Q: What is the target, and where does the binder sit?

A: It is a TIGR02646 family protein from Fusibacter sp. 3D3. A 94-residue minibinder lays its second helix across a site made of helices and loops. Nothing here is measured; structures and outcomes alike are computed predictions.

Q: Here is the target: MKYIMKNTEPVELIEYKKTPGVCFGNMHKEVKDAVKIALIEEQGYLCCYCGKRIEITDHLKIEHILPQGKFDYAQLLYSNMLLSCDGGEKAREGGNRQFPVHCDSKKKENILAFSPTNSCCDNCFIYSEDGSIDAFPGKNLGVKEIIDTLGLDNPVLRSLRKAAIDAYNCLELTSEEWESELQQLNTKNSDGKYSSFCNVVEYYVKNYKMRAEF

And here is the starting binder, the current lead: DDDDDEIDDELLRILSRLYNIIEPPRNELSAFIDRYFGDDDDDDFFGDGDDDDSVFLRSLLKFLYFLLQMIEFYKEQIETKQEVRRDRRERRRQ

Does the binder replacement p.Gln69Leu gain or lose affinity?

A: Neither; predicted affinity is conserved. Leucine keeps glutamine's contact with Asn96 in a target loop and also reaches Phe99, without evident benefit. Only improvements are carried forward, so the lead stands.

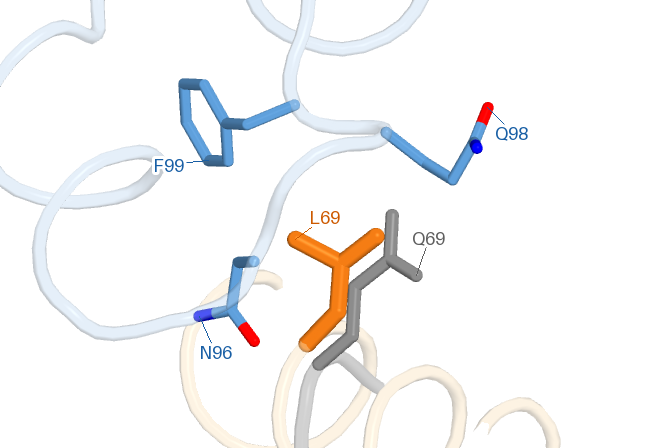
The p.Gln69Leu site, with the old side chain gray, the new one orange, and target Asn96, Gln98 and Phe99 blue. Here and below, any dashes link polar atoms that lie close in one sampled model; the text follows the consensus of the predictions, so the two can differ.

Q: Is the p.Lys81Tyr mutant better, worse or tied?

A: Tied, as modelled. Both side chains lie against target Ala163, Asp166 and Ala167, so the positive charge seems dispensable.

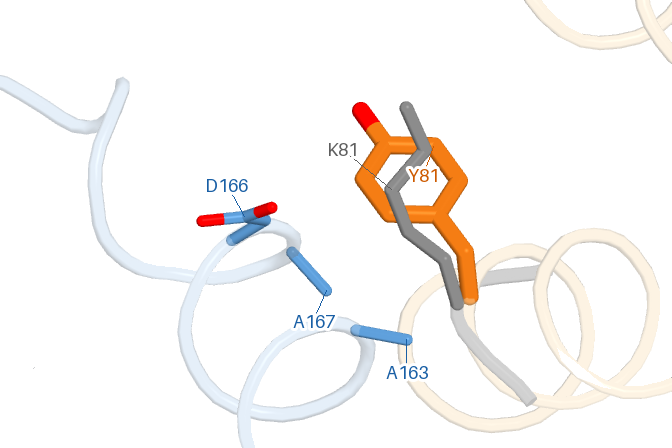
Replacement p.Lys81Tyr beside target Ala163, Asp166 and Ala167.

Q: Would p.Asp40Val, p.Asp87Leu and p.Arg88Pro together improve the binder?

A: Probably not; it looks far worse, with no reliable placement on the target. Binder Asp40 is in a loop without lasting target contact, but Asp87 and Arg88 form salt bridges to target Arg53 and Glu181 in the lead. Both charges go, and proline may distort the helix, though no single replacement can be blamed.

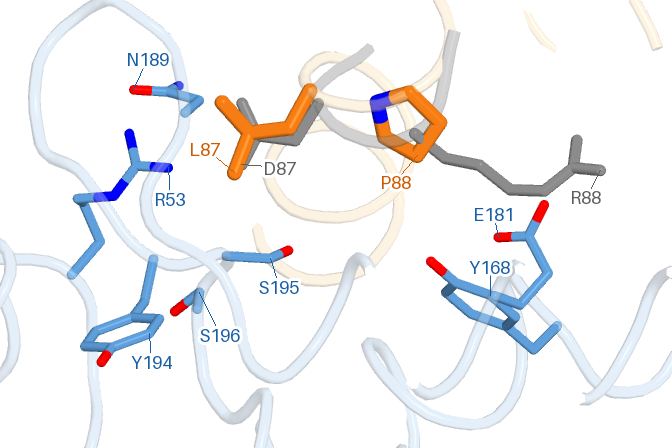
Replacements p.Asp87Leu and p.Arg88Pro, overlaid on the lead's pose near target Arg53, Tyr168 and Glu181.

Q: Does p.Glu76Leu raise or lower affinity?

A: Neither, by prediction. The salt bridge to target Lys52 disappears while contact with Leu160 remains, suggesting that a nonpolar chain of similar size can stand in for glutamate.

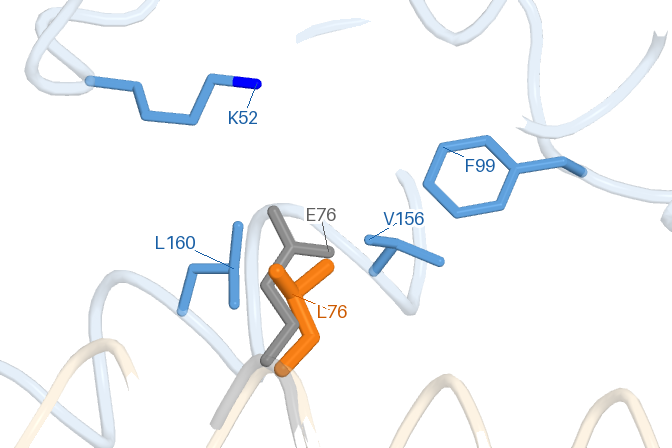
Replacement p.Glu76Leu with target Lys52 and Leu160.

Q: Better, worse or a tie for p.Arg88Asp?

A: Far worse in the prediction, which finds no convincing bound arrangement. Arginine stretches along target Tyr168 and Leu171 and pairs with Glu181. Aspartate is probably too short to cover that surface, and Glu181 may repel it.

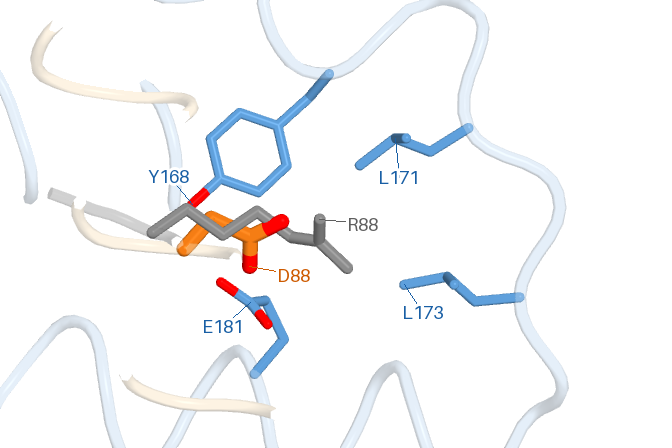
Replacement p.Arg88Asp near target Tyr168, Leu171 and Glu181.

Q: Would p.Phe73Tyr help?

A: Probably not; it looks unchanged. The ring still rests on target Pro155, Val156 and Ser159, and its new hydroxyl hydrogen-bonds to Ser159 and the Pro155 backbone. Those bonds may only repay the cost of taking the hydroxyl out of water.

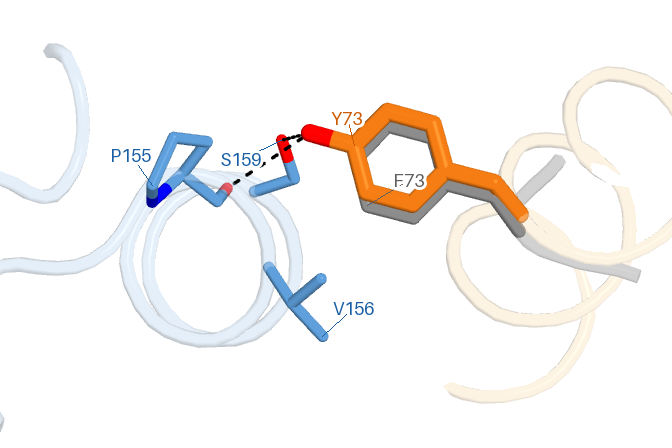
Replacement p.Phe73Tyr beside target Pro155, Val156 and Ser159.

Q: Is affinity gained or lost with p.Arg85Gln?

A: It is expected to hold steady. Either residue touches target Ala167, whose methyl group has no need of a charged partner.

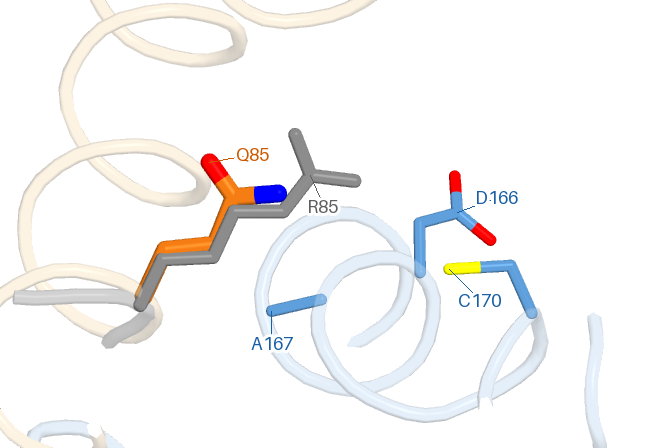
Replacement p.Arg85Gln with target Asp166, Ala167 and Cys170.

Q: How does p.Val84Asn rate: better, worse or tied?

A: Worse, as computed. Valine nestles against target Ala164, Ala167 and Tyr168. Asparagine keeps only Ala164 of these and hydrogen-bonds to the target's Ser196 backbone, while binder Arg88 loses its salt bridge. This largely nonpolar patch seems to prefer a hydrocarbon to an amide.

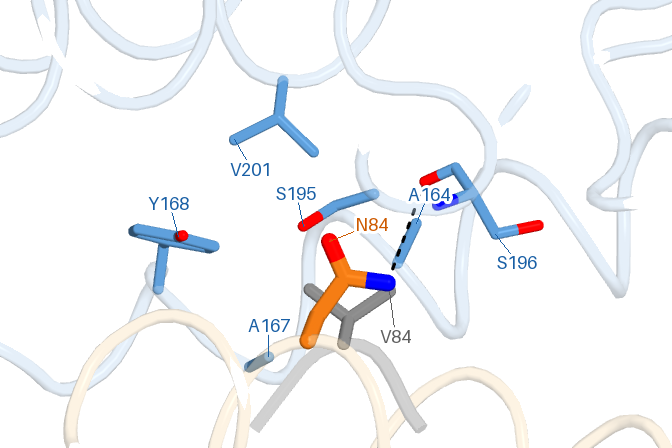
Replacement p.Val84Asn among target Ala164, Ala167, Tyr168 and Ser196.

Q: Would p.Arg91Gln make a better binder?

A: Probably not; the prediction is about the same. Glutamine preserves the contact with target Gln184 and adds a hydrogen bond to the Thr187 backbone, which brings no apparent advantage.

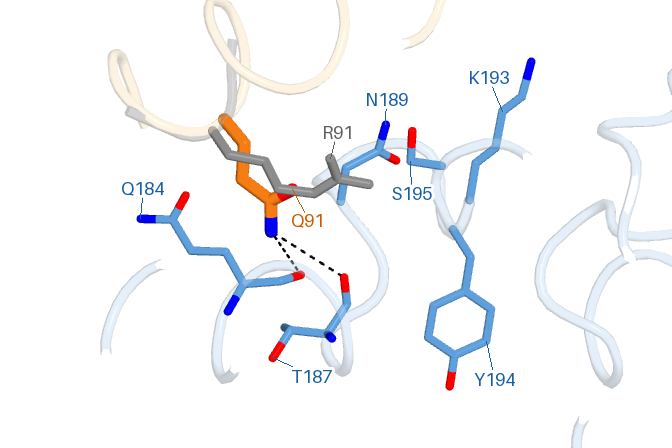
Replacement p.Arg91Gln near target Gln184 and Thr187.

Q: Does p.Glu76Phe gain or lose affinity?

A: It loses a great deal of predicted affinity, and its position on the target becomes uncertain. Glutamate meets target Lys52 and Leu160. Since leucine gives up the same salt bridge harmlessly, the ring's bulk or shape is the likelier problem.

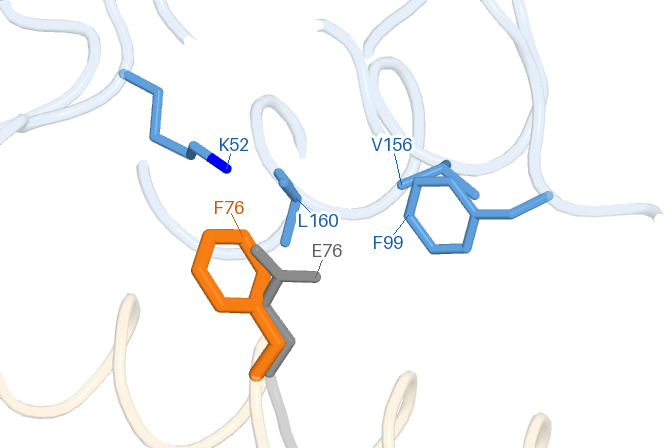
Replacement p.Glu76Phe, overlaid on the lead's pose beside target Lys52, Phe99, Val156 and Leu160.

Q: Is p.Thr80Ser better, worse or level?

A: Far worse, as modelled, with no dependable docking. Threonine fits against target Leu160, Ala163 and Phe197. Serine lacks just one methyl group, which suggests that filling this hydrophobic spot matters greatly.

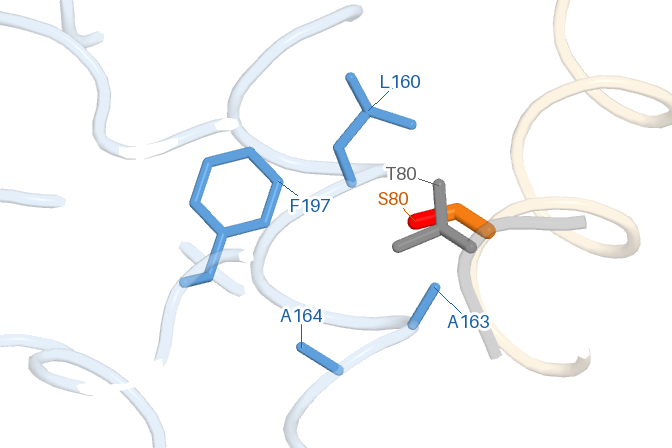
Replacement p.Thr80Ser among target Leu160, Ala163 and Phe197.

Q: Would combining p.Arg88Lys, p.Arg91Gln and p.Arg92His help?

A: Probably not; it looks far worse, and no trustworthy complex emerges. The change at 91 is neutral alone, and binder Arg92 only grazes the target. Suspicion falls on lysine failing to reproduce arginine's fit against target Tyr168, Leu171 and Glu181, but this mutant doesn't isolate it.

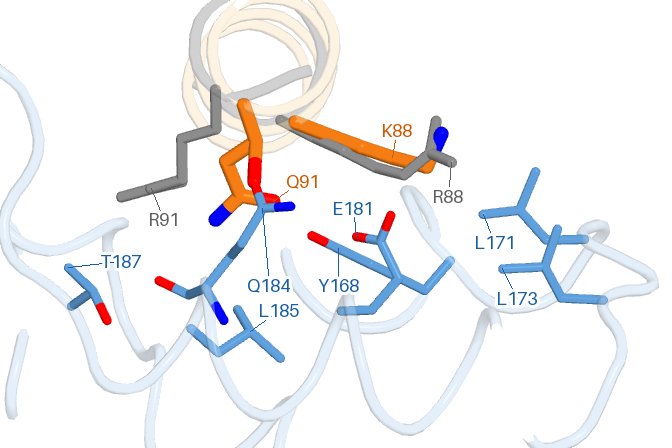
Replacements p.Arg88Lys and p.Arg91Gln near target Tyr168, Glu181 and Gln184.

Q: What happens to affinity with p.Tyr65Thr, p.Glu76Phe and p.Gln94Tyr?

A: It is predicted to fall sharply, leaving the binding mode unresolved. In the lead, Tyr65 touches target Gly95, and the terminal Gln94 brushes target Ser190. Phenylalanine at 76 is damaging alone and could explain the result, so the other two cannot be judged.

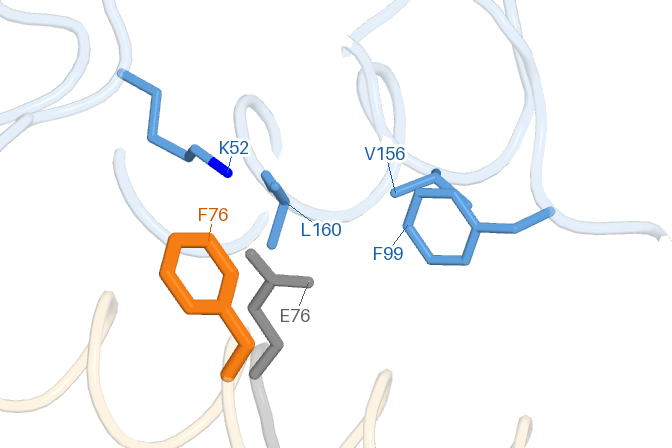
Replacement p.Glu76Phe in this mutant, superposed on the lead's pose near target Lys52 and Leu160.

Q: Better, worse or a tie for p.Arg88Phe?

A: Better, by prediction, and it becomes the current lead. The ring keeps arginine's contacts with target Tyr168, Leu171 and Glu181 and adds Leu173. Binder Arg91 takes over the Glu181 salt bridge and hydrogen-bonds to target Tyr168 and Ser195. The leucine-lined patch plausibly suits a ring, with a neighbor satisfying the charge.

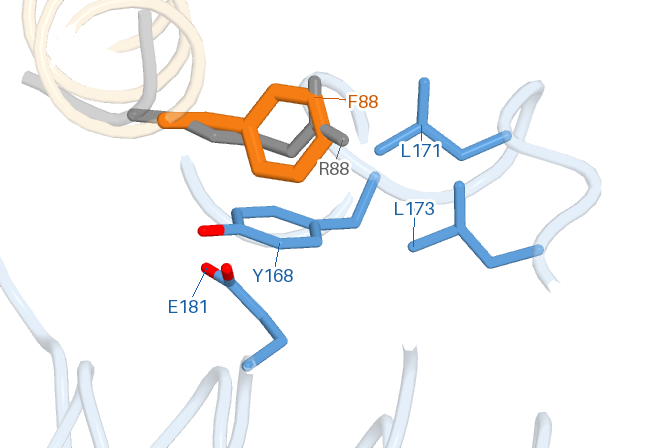
Replacement p.Arg88Phe with target Tyr168, Leu171, Leu173 and Glu181.

Q: Would p.Lys81Trp, p.Glu83Trp and p.Val84Tyr improve that lead?

A: Probably not; the mutant looks far worse and cannot be placed with confidence. It removes binder Glu83's salt bridge to target Arg53 and puts a large ring where valine meets target Ala164, Ala167 and Tyr168. Crowding is plausible, but the three effects cannot be separated.

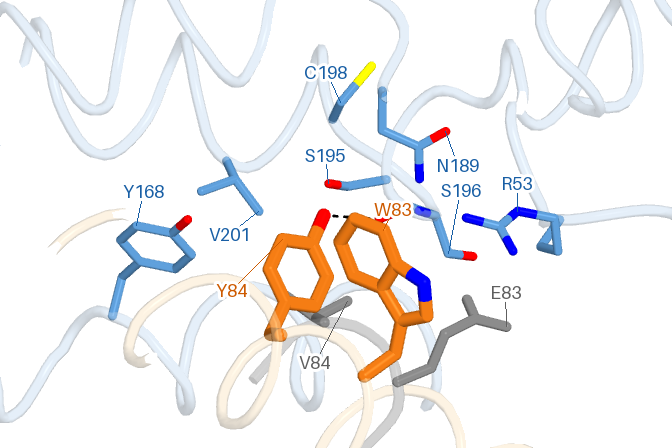
Replacements p.Glu83Trp and p.Val84Tyr near target Arg53, Tyr168 and Ser196.

Q: Do p.Phe66Tyr, p.Thr80Ile and p.Val84Leu together gain or lose affinity?

A: They gain predicted affinity, and all three join the current lead. Ile80 touches target Leu160 and Ala164 as well as Ala163 and Phe197, threonine's partners in the preceding lead. Leu84 keeps valine's contacts and adds target Ser196, while Tyr66 just reaches target Asn96, where phenylalanine has no stable contact. Fuller hydrophobic packing is a reasonable explanation, though the credit belongs to the set.

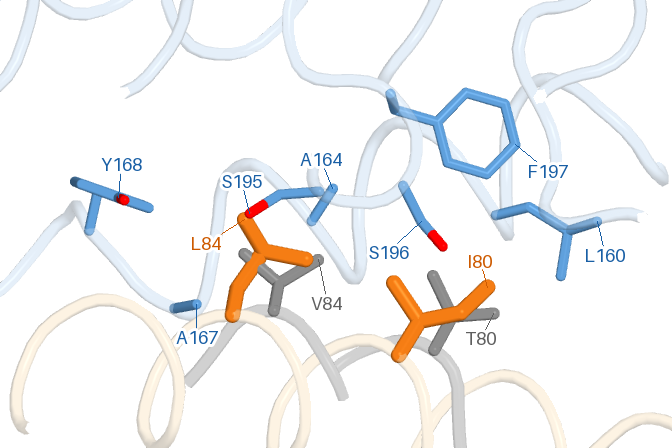
Replacements p.Thr80Ile and p.Val84Leu among target Leu160, Ala164, Tyr168 and Phe197.

Q: Is p.Gln69Ala better, worse or tied?

A: Better, as computed, and it is kept. Glutamine's hydrogen bonds to target Asn96 and the Ala91 backbone give way to alanine packing against Ala91 and Phe99. Binder Tyr65 now reaches target Glu93, and binder Tyr66 reaches target Gln98 and Phe99. A small side chain may let the helix settle against this loop. That would fit the larger leucine's tie, although leucine appears in a different background.

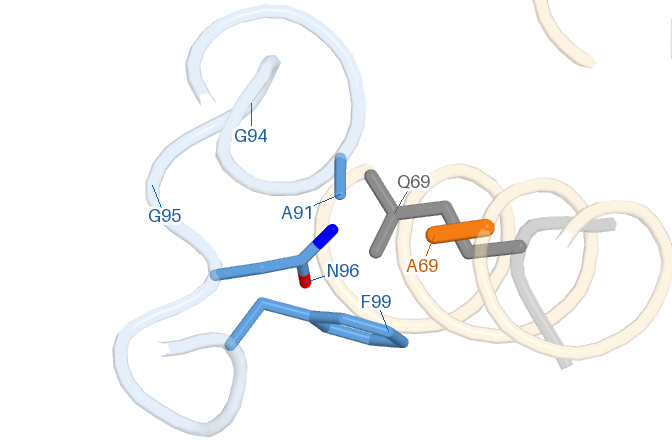
Replacement p.Gln69Ala beside target Ala91, Asn96 and Phe99.

Q: Which design comes out best overall?

A: The one carrying p.Phe66Tyr, p.Gln69Ala, p.Thr80Ile, p.Val84Leu and p.Arg88Phe. It is predicted to be far better than the start, with a confidently modelled interface.

Its sequence is: DDDDDEIDDELLRILSRLYNIIEPPRNELSAFIDRYFGDDDDDDFFGDGDDDDSVFLRSLLKFLYYLLAMIEFYKEQIEIKQELRRDFRERRRQ

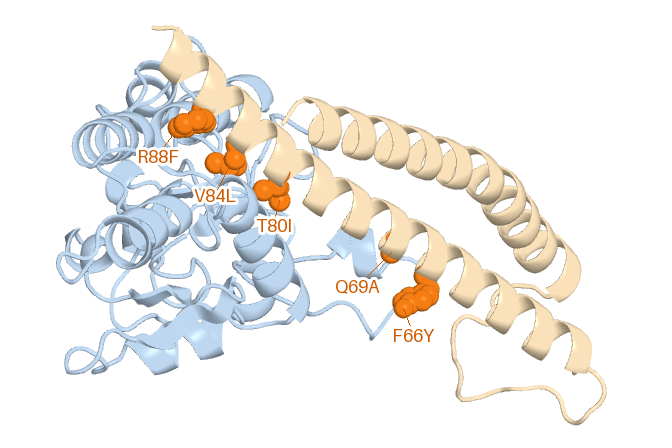
The final complex, with the target pale blue, the binder pale orange and side chains that differ from the start as orange spheres.

Q: What does this target want from a binder?

A: The predictions favor a helix with a hydrophobic stripe: isoleucine at 80 against target Leu160 and Phe197, leucine at 84 against Ala164, Ala167 and Tyr168, and phenylalanine at 88 against Leu171 and Leu173. Near the target's Phe99 loop, they favor alanine at 69, flanked by aromatic residues at 65, 66 and 73.

Charged residues border the stripe, with binder Glu76, Glu83, Arg91 and Arg92 pairing with target Lys52, Arg53, Glu181 and Glu177, respectively, though leucine also serves at 76. Positions 81 and 85 look tolerant. So does 91 in the starting design, before it takes on the salt bridge.

The predictions argue against phenylalanine at 76, serine at 80, asparagine at 84 and aspartate at 88. Less directly, they warn against proline within the helix and several large rings crowded into positions 81 to 84. Well-fitted nonpolar packing appears to count for more here than extra hydrogen bonds.